Sequence Changes in a Minibinder Against a HAD Family Hydrolase

The target was a HAD family hydrolase from Burkholderiaceae, and the binder was a minibinder of 94 residues.

Target sequence: MAIDAIVANMDSVWTAGGEDTKQAAHYVHDASLKRFLQTMRDDGYPLALVSDLDAARLNDAIADKLGDEGVTYFSSILSSGASESRYAMALHTLATPAHRVVAVSAEEGGFEEARSSGITQCVALRDALRHASAPFGRAHSYDR
Starting binder sequence: MPVLRRRIGKAYVDVHFGPYPPRPGEKSPALFINVKLKTEKGRWESYNIILSEKGIEFVGDVDEELKEFLRELVRELAEKYKEEFEPYRKFLEA

Computed backbone of the complex, before any changes:
């Protein structure tokens, strides 16, 4: 199934535990993440980010992991603060039907929430990062 | 959703906005507005605004001075993009 947009949940990336793990995990993990985001931007895929973090914490975390321009990788960023599903919010901001959207998540709860909003194509973040040059060339999700 | 970009002085403000479902207890659709701006410290930050029957609502904690800037930005957007804002213009008086 062809895709036109992406909804991503990367909360485990932003909240990676421990004291200053940014240097060790950031070196390996940030390069892969930046490559994926750059490829999506170069390929013209709008990318909405969803998160349970509030806006201030999410802005800080994104800058810490991706640098001062990190938020500009995302066409919209849906932080906490509303009672609605952030996936439904993301679909509205992307103006894209759910069946043409792929959900990318590091969290199992993200797949359930994506499916509840009608998104049928779901890819684990680690798989998307592994295949950054062609992460959705052959979708791994099926209509159900 | 239309992607509208704007430059203000030397800074960039990147705005995406589009229809949003009615807020709890409301009948009219709202307008969702994502604003990316470059702060004085040089970092880009992203903020969400919902324009609804209750007026301009900020998602999450936002400094009062930044709220005033964002309210003015929303009013400027409504003047510049009159056709796109027309269904929501009445909410700016809430």
């Amino acid at each position: 199934m062809a895709i036109d947009a992406i909804v991503a949940n990367m909360d485990s990336v932003w909240t990676a535990g421990g004291e200053d793990t940014k240097q060790a995990a950031h070196y390996v993990h940030d390069a892969s993440l930046k490559r994926f985001l750059q490829t999506m931007r170069d390929d013209g895929y709008p990318l909405a980010l969803v998160s349970d973090l509030d806006a201030a914490r999410l802005n800080d975390a994104i800058a810490d992991k991706l640098g001062d321009e990190g938020v500009t990788y995302f066409s919209s960023i849906l932080s906490s603060g509303a009672s609605e599903s952030r996936y439904a919010m993301a679909l509205h901001t992307l103006a894209t039907p759910a069946h043409r959207v792929v959900a990318v998540s590091a969290e199992e709860g993200g797949f359930e929430e994506a499916r509840s909003s009608g998104i049928t194509q779901c890819v684990a973040l680690r798989d998307a990062l592994r295949h950054a040059s062609a992460p959705f060339g052959r979708a791994h999700s099926y209509d159900r | 959703m239309p992607v509208l970009r704007r430059r203000i002085g030397k800074a960039y403000v990147d705005v995406h906005f589009g229809p949003y479902p009615p807020r709890p207890g409301e009948k009219s659709p709202a307008l969702f507005i994502n604003v990316k701006l470059k702060t004085e410290k040089g970092r880009w930050e992203s903020y969400n605004i919902i324009l609804s029957e209750k007026g301009i609502e900020f998602v999450g904690d936002v400094d009062e001075e930044l709220k005033e800037f964002l309210r003015e930005l929303v009013r400027e957007l409504a003047e510049k993009y009159k056709e796109e804002f027309e269904p929501y213009r009445k909410f700016l008086e809430a």

The structures and the effects on binding described here were all computed; none was measured in an experiment.

The site on the target combined a central strand (S76, I77, L78) with helical residues on either side: N59, D60 and A63, then E69, V71 and T72, and further along A88, M89, H92 and T93. Loops around F74 and S75 and from S79 to S85 completed it. In the starting model, the binder covered this surface mainly with two strands. On strand 3, F32 packed against the target's L78, M89 and T93, while the side chain of K36 packed on V71 and T72 and hydrogen-bonded to the backbone of F74 and S75. On strand 4, R43 formed a salt bridge with D60, W44 packed on E69 and T72, and the side chain of N48 hydrogen-bonded to the backbone of I77. The binder's loops added Y20, P21 and R23 near E84 and H92, and V59 against G81. Each design below was compared with the incumbent, the best design up to that point.

The first design carried the mutation N34K, in the middle of strand 3. It was predicted to impair binding severely, and the incumbent was retained. N34 had made only light contact with the target's S75, S76 and I77. With K34, the model gave no reliable placement of the binder, so no new contacts could be read. A likely reason is that lysine brought a charge to a patch of small polar and apolar residues that offered it no partner.

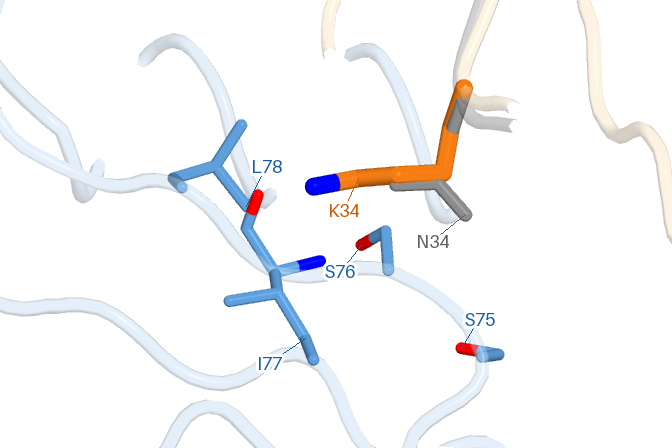
N34K, with the old side chain in gray, the new one in orange and the target's S75, S76, I77 and L78 in blue, the variant being laid onto the earlier design's pose. The close-ups each come from a single predicted structure, whose polar contacts are dashed; the text follows the consensus of the predictions, so the two can differ.

The next design tested H16L, on strand 2 of the binder. The modelled interface was essentially unchanged, and the mutation was not kept. H16 had only grazed the target's S75, whereas L16 packed against it. The extra contact was perhaps worth little because a serine offers a leucine scant apolar surface.

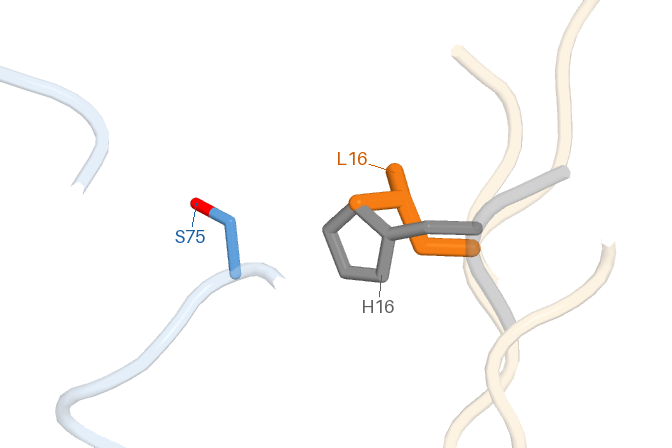
H16L beside the target's S75.

K36E then reversed the charge of the strand 3 lysine. The design was expected to be a much weaker binder, and the incumbent stood. K36 had packed on the target's V71 and T72 and hydrogen-bonded through its side chain to the backbone of F74 and S75. With E36, no dependable pose was obtained. Presumably the shorter, negatively charged side chain could not take over the lysine's role.

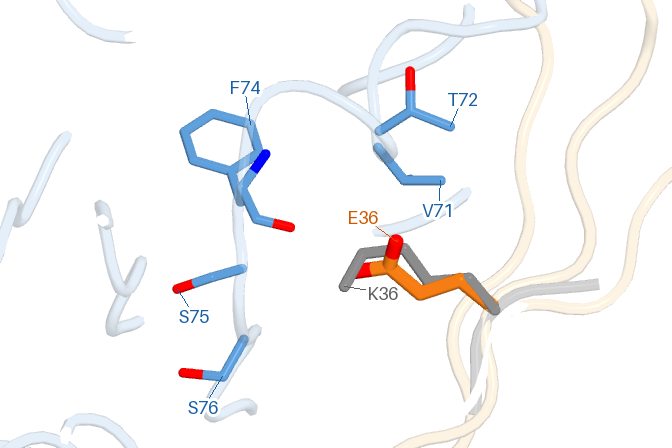
K36E, with the variant laid onto the earlier design's pose, near the target's V71, T72, F74, S75 and S76.

D63P changed a loop residue of the binder. The modelled interface improved, and P63 was carried forward in the new incumbent. Neither D63 nor P63 held a lasting contact with the target, so the contacts do not explain the gain. Proline restricts a backbone, and a stiffer loop is one possible reason.

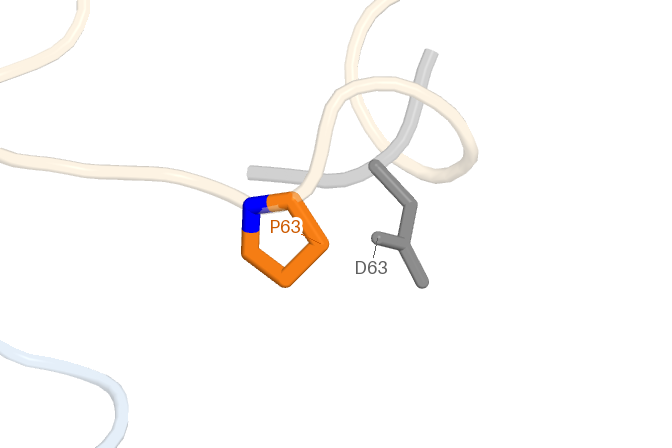
D63P in its loop, with no target residue close enough to be drawn.

Two mutations came together in the following design: E26Y, in a loop, and N34Q, on strand 3. Binding was predicted to improve greatly, and both entered the incumbent. Position 26 had no stable target contact before or after. N34 had barely met the target, but Q34 hydrogen-bonded to S76 and packed on S76 and T93. Nearby, W44 gained packing on V71 while K36 lost T72. The longer amide side chain may have contributed by reaching S76, though this design alone could not separate the two mutations.

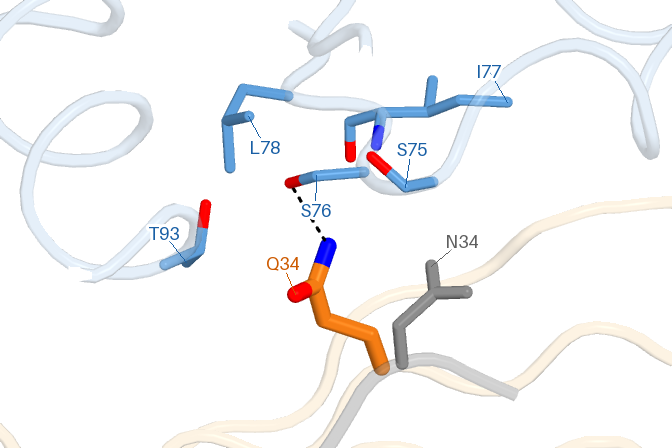
N34Q near the target's S75, S76, I77, L78 and T93.

Against that incumbent, Q34N was tried together with V74I, a change in helix 1 of the binder. The modelled interface deteriorated sharply, and neither mutation was retained. N34 lost the hydrogen bond to the target's S76 and the packing on S76 and T93, keeping only slight contact with S75 and I77. W44 no longer packed on V71, nor Y47 on A55, although K36 regained T72. Position 74 did not touch the target with either residue. The shorter asparagine probably mattered, but V74I could not be excluded as a cause.

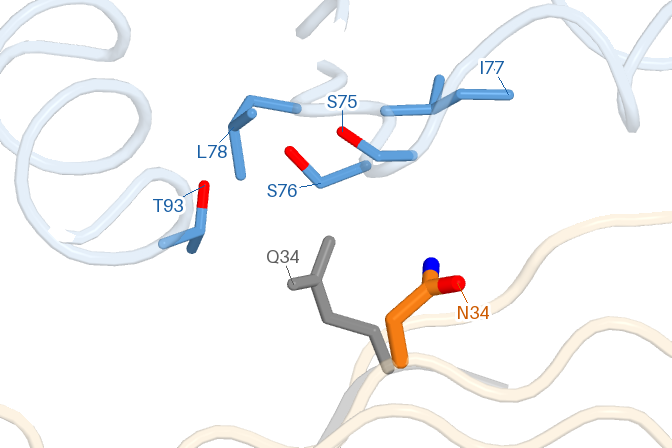
Q34N near the target's S75, S76, I77, L78 and T93.

G18E placed an acidic side chain in a loop of the binder. It was predicted to leave binding about where it was, and G18 was kept. The glycine had made no steady contact, while E18 packed on the target's H92 and T93. At the same time P21 lost its packing on H92, so one contact may simply have been exchanged for another.

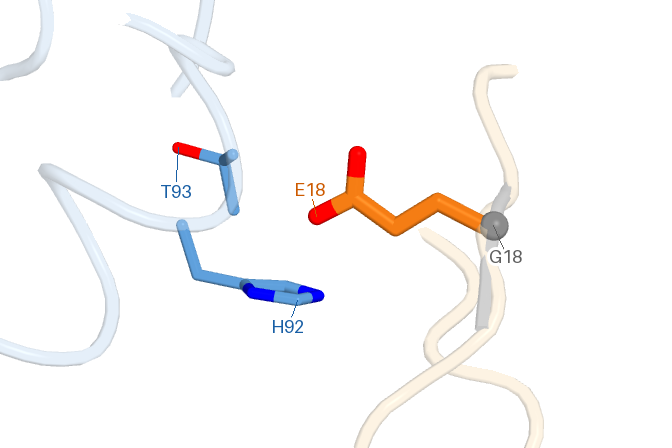
G18E near the target's H92 and T93.

At another loop glycine, the mutation was G60Y. The design was expected to be a far weaker binder and was set aside. G60 had lightly touched the target's S80 and G81; Y60 instead packed on S79, A82 and M89. More contact therefore did not mean better predicted binding. The bulk of tyrosine may have been too much for a place occupied by the smallest residue.

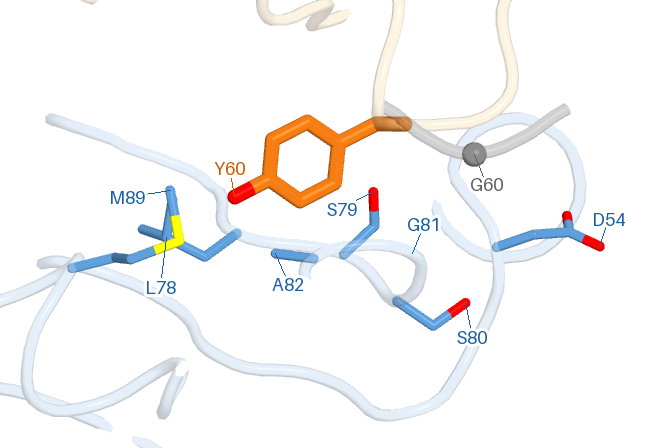
G60Y near the target's D54, L78, S79, S80, G81, A82 and M89.

The next design combined E45G and S46G, neighbours on strand 4. Together they were predicted to impair binding severely, and the incumbent remained in place. E45 had packed on the target's N59, and G45 barely reached it. S46 lost its packing on I77 but kept the hydrogen bond to N59, which its backbone made. Y47 also came away from A55, and a salt bridge gained between R43 and D68 did not compensate. Loss of both side chains is the probable reason, without showing which mattered more.

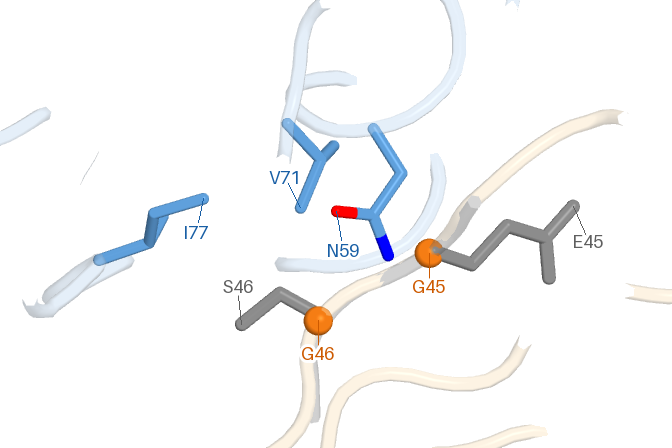
S46G and E45G near the target's N59, V71 and I77.

A78L enlarged an apolar residue in helix 1 of the binder. This design was expected to be a stronger binder, and the mutation was carried forward. Neither A78 nor the leucine that replaced it met the target. Elsewhere, H16 now packed on T93, the backbone of F17 hydrogen-bonded to H92, and F32 reached A82. Packing was lost from Y20 to M89 and from both F32 and Q34 to T93. These exchanges do not clearly account for the gain; the larger apolar side chain may have acted within the binder.

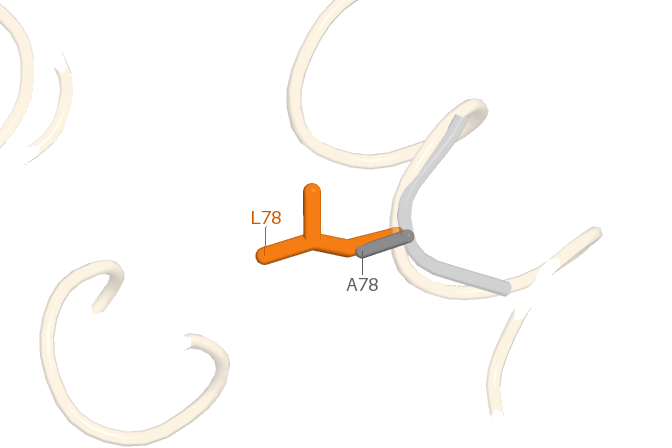
A78L in helix 1, with no target residue close enough to be drawn.

F32K altered the strand 3 phenylalanine. Predicted binding fell heavily, and F32 was kept. In the incumbent, the aromatic ring had packed on the target's L78, A82 and M89. With K32, the binder could not be placed with confidence. A charged side chain was probably a poor substitute on such an apolar surface.

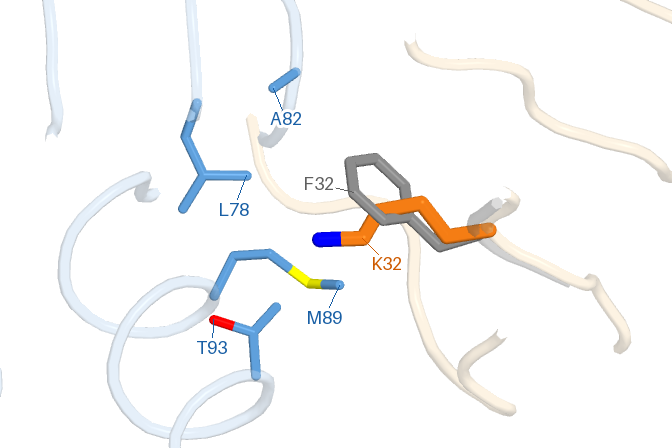
F32K, with the variant laid onto the earlier design's pose, near the target's L78, A82, M89 and T93.

K36A cut the strand 3 lysine back to a methyl group. The modelled interface deteriorated badly, and the mutation was rejected. K36 had been packing on the target's V71 and hydrogen-bonding through its side chain to the backbone of F74 and S75. Alanine is too short and apolar to replace those bonds, and no trustworthy pose emerged. With K36E, this suggests that the position needed lysine's length and positive charge, not merely the absence of a negative one.

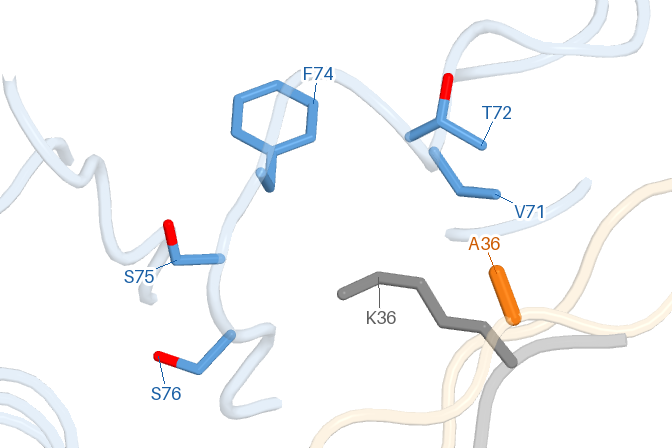
K36A near the target's V71, T72, F74, S75 and S76.

Y20W exchanged one aromatic residue for a larger one in a binder loop. It was predicted to impair binding, and Y20 stayed. The tyrosine had packed on the target's H92, and its backbone had hydrogen-bonded to S83. W20 packed on H92 and M89 but lost that bond. R23 gained a salt bridge with E84 and F32 regained T93, while F32 and V59 both left A82. Perhaps the larger ring disturbed the loop's fit.

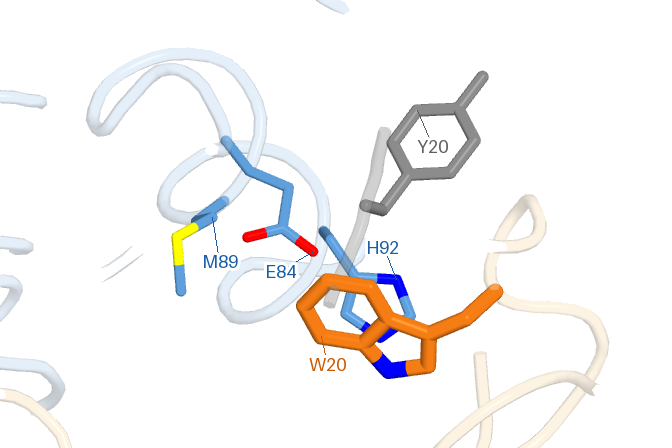
Y20W near the target's E84, M89 and H92, with the old binder laid onto the new pose.

H16R on strand 2 and N48D on strand 4 were tested together. The pair was expected to bind much more weakly, and neither was adopted. The whole pose shifted. R16 only brushed the target's P46, S75, T93 and L94, where H16 had packed on T93. N48 had hydrogen-bonded to the backbone of I77; D48 bonded to and packed on S76 instead. F32 left L78 and A82 for H92 and T93, and F17 lost its bond to H92. Each mutation added or changed charge, which may have been unwelcome, but their effects could not be separated.

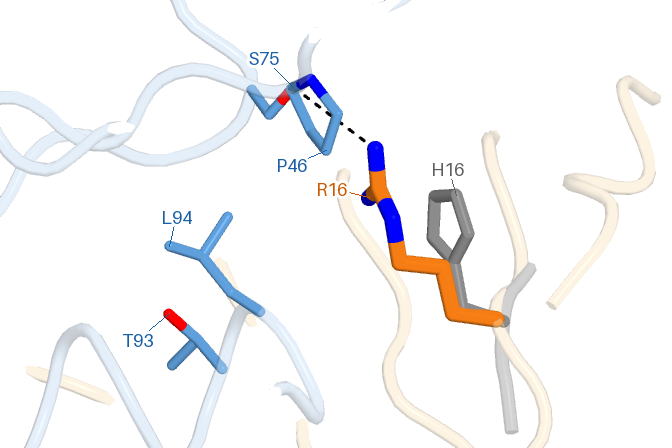
H16R near the target's P46, S75, T93 and L94, with the old binder laid onto the new pose.

M1V replaced the binder's first residue, in a flexible-looking terminal loop. The predicted effect was negligible, and M1 was retained. M1 had packed on the target's A95, while V1 made only faint contact with L94 and A95. Such a small apolar contact probably contributed little.

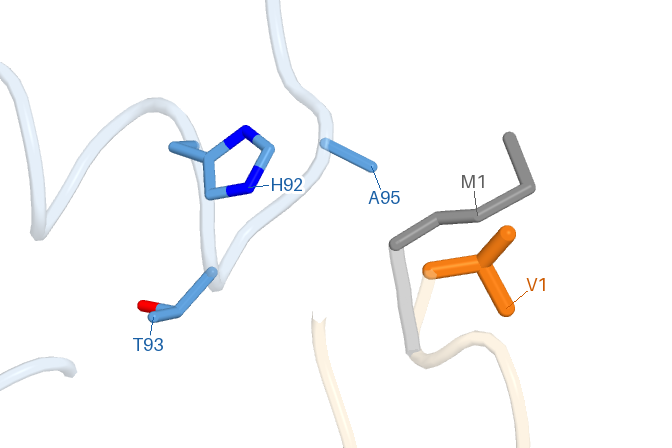
M1V near the target's H92, T93 and A95.

F32M kept the strand 3 position apolar but removed its aromatic ring. The modelled interface deteriorated, and F32 was retained. M32 still packed on the target's M89, but met H92 and T93 in place of L78 and A82. Q34 lost its hydrogen bond to S76, F17 its backbone bond to H92 and V59 its packing on G81. Apolar character alone apparently did not replace the flat, rigid ring.

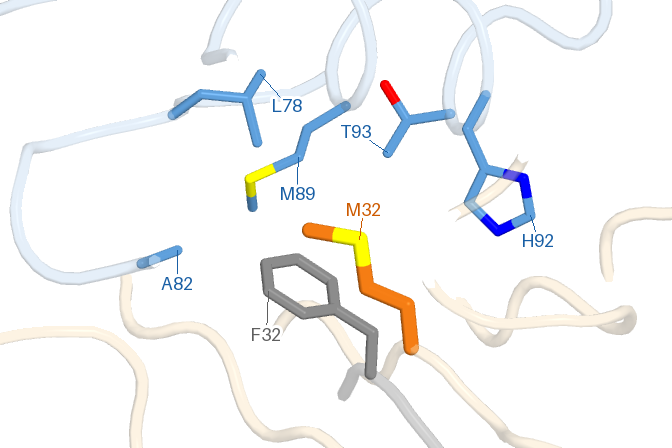
F32M near the target's L78, A82, M89, H92 and T93.

H16Q put a neutral polar side chain on strand 2. The design was expected to be a weaker binder, so H16 stayed. The histidine had packed on the target's T93, whereas Q16 scarcely met S75. F17 lost its backbone hydrogen bond to H92, despite new packing by Y20 on M89, F32 on T93 and Y47 on A55. The loss of the histidine ring's packing is a plausible reason.

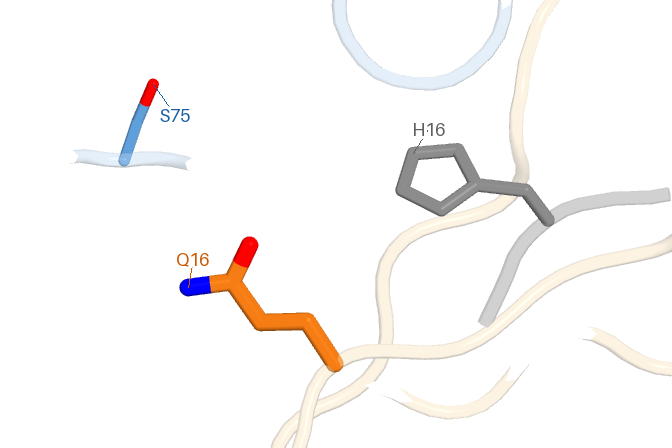
H16Q near the target's S75, with the old binder laid onto the new pose.

M1S made the first residue small and polar. Predicted binding held steady, and the incumbent was unchanged. As with valine, the packing of M1 on the target's A95 was reduced to faint contact with L94 and A95. The terminus therefore appeared tolerant of both size and polarity.

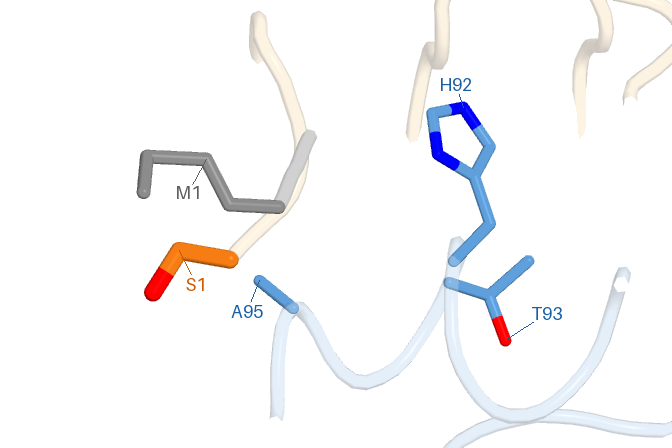
M1S near the target's H92, T93 and A95.

Q34S on strand 3 was paired with D61F in a loop. Together they were predicted to weaken binding greatly, and neither was kept. Q34 had hydrogen-bonded to the target's S76 and to the backbone of I77, but S34 barely touched S76. D61 had packed on D54 and bonded to it through its backbone, despite the two like charges lying close together; F61 packed on A56 instead. Serine was probably too short to replace glutamine, though the share due to D61F remained unknown.

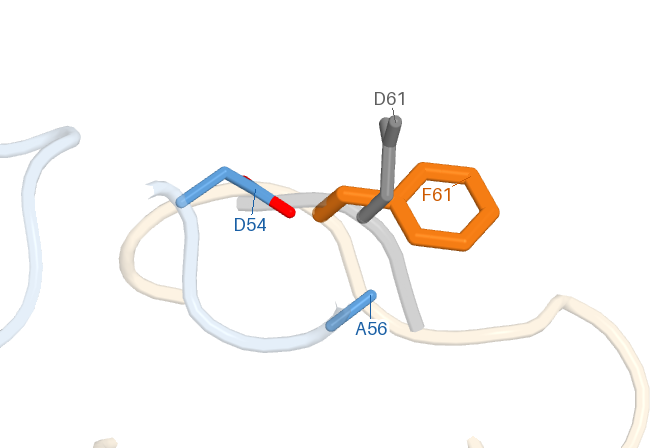
D61F near the target's D54 and A56.

The best design overall was therefore the one that carried E26Y, N34Q, D63P and A78L. It was predicted to bind far more strongly than the starting design.

Final binder sequence: MPVLRRRIGKAYVDVHFGPYPPRPGYKSPALFIQVKLKTEKGRWESYNIILSEKGIEFVGDVPEELKEFLRELVRELLEKYKEEFEPYRKFLEA

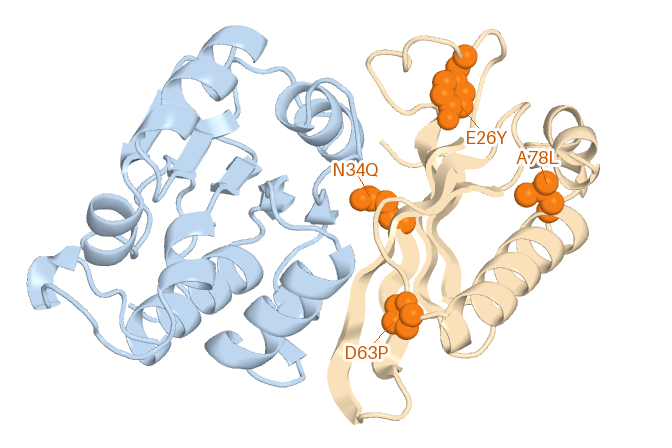
The whole final complex, with the target in pale blue, the binder in pale orange and the side chains that differ from the start shown as orange spheres.

Taken together, the predictions favored a binder that kept an aromatic ring at position 32, over the target's L78, A82 and M89; methionine was modelled as worse there and lysine as much worse. At position 36 they favored lysine, whose side chain hydrogen-bonded to the backbone of F74 and S75, over both glutamate and alanine. At position 34, facing S76 and I77, they favored a neutral polar side chain as long as glutamine. Lysine failed there on its own, but the evidence against asparagine and serine, and for glutamine itself, came from paired mutations.

Along the edge near H92 and T93, tyrosine was favored over tryptophan at position 20, and histidine over glutamine at position 16 once A78L was in place. Leucine at 16 had been neutral in an earlier background. Glycine at position 60 was favored over bulky tyrosine, even though tyrosine made more contacts. The side chains of E45 and S46 appeared worth keeping as a pair, while position 1 tolerated change and G18E brought no benefit. R43, facing D60, and W44, facing E69, V71 and T72, remained prominent in the final model but were never varied, so their importance was not tested. Finally, D63P and A78L were predicted to help without touching the target, a reminder that residues outside the interface can also matter.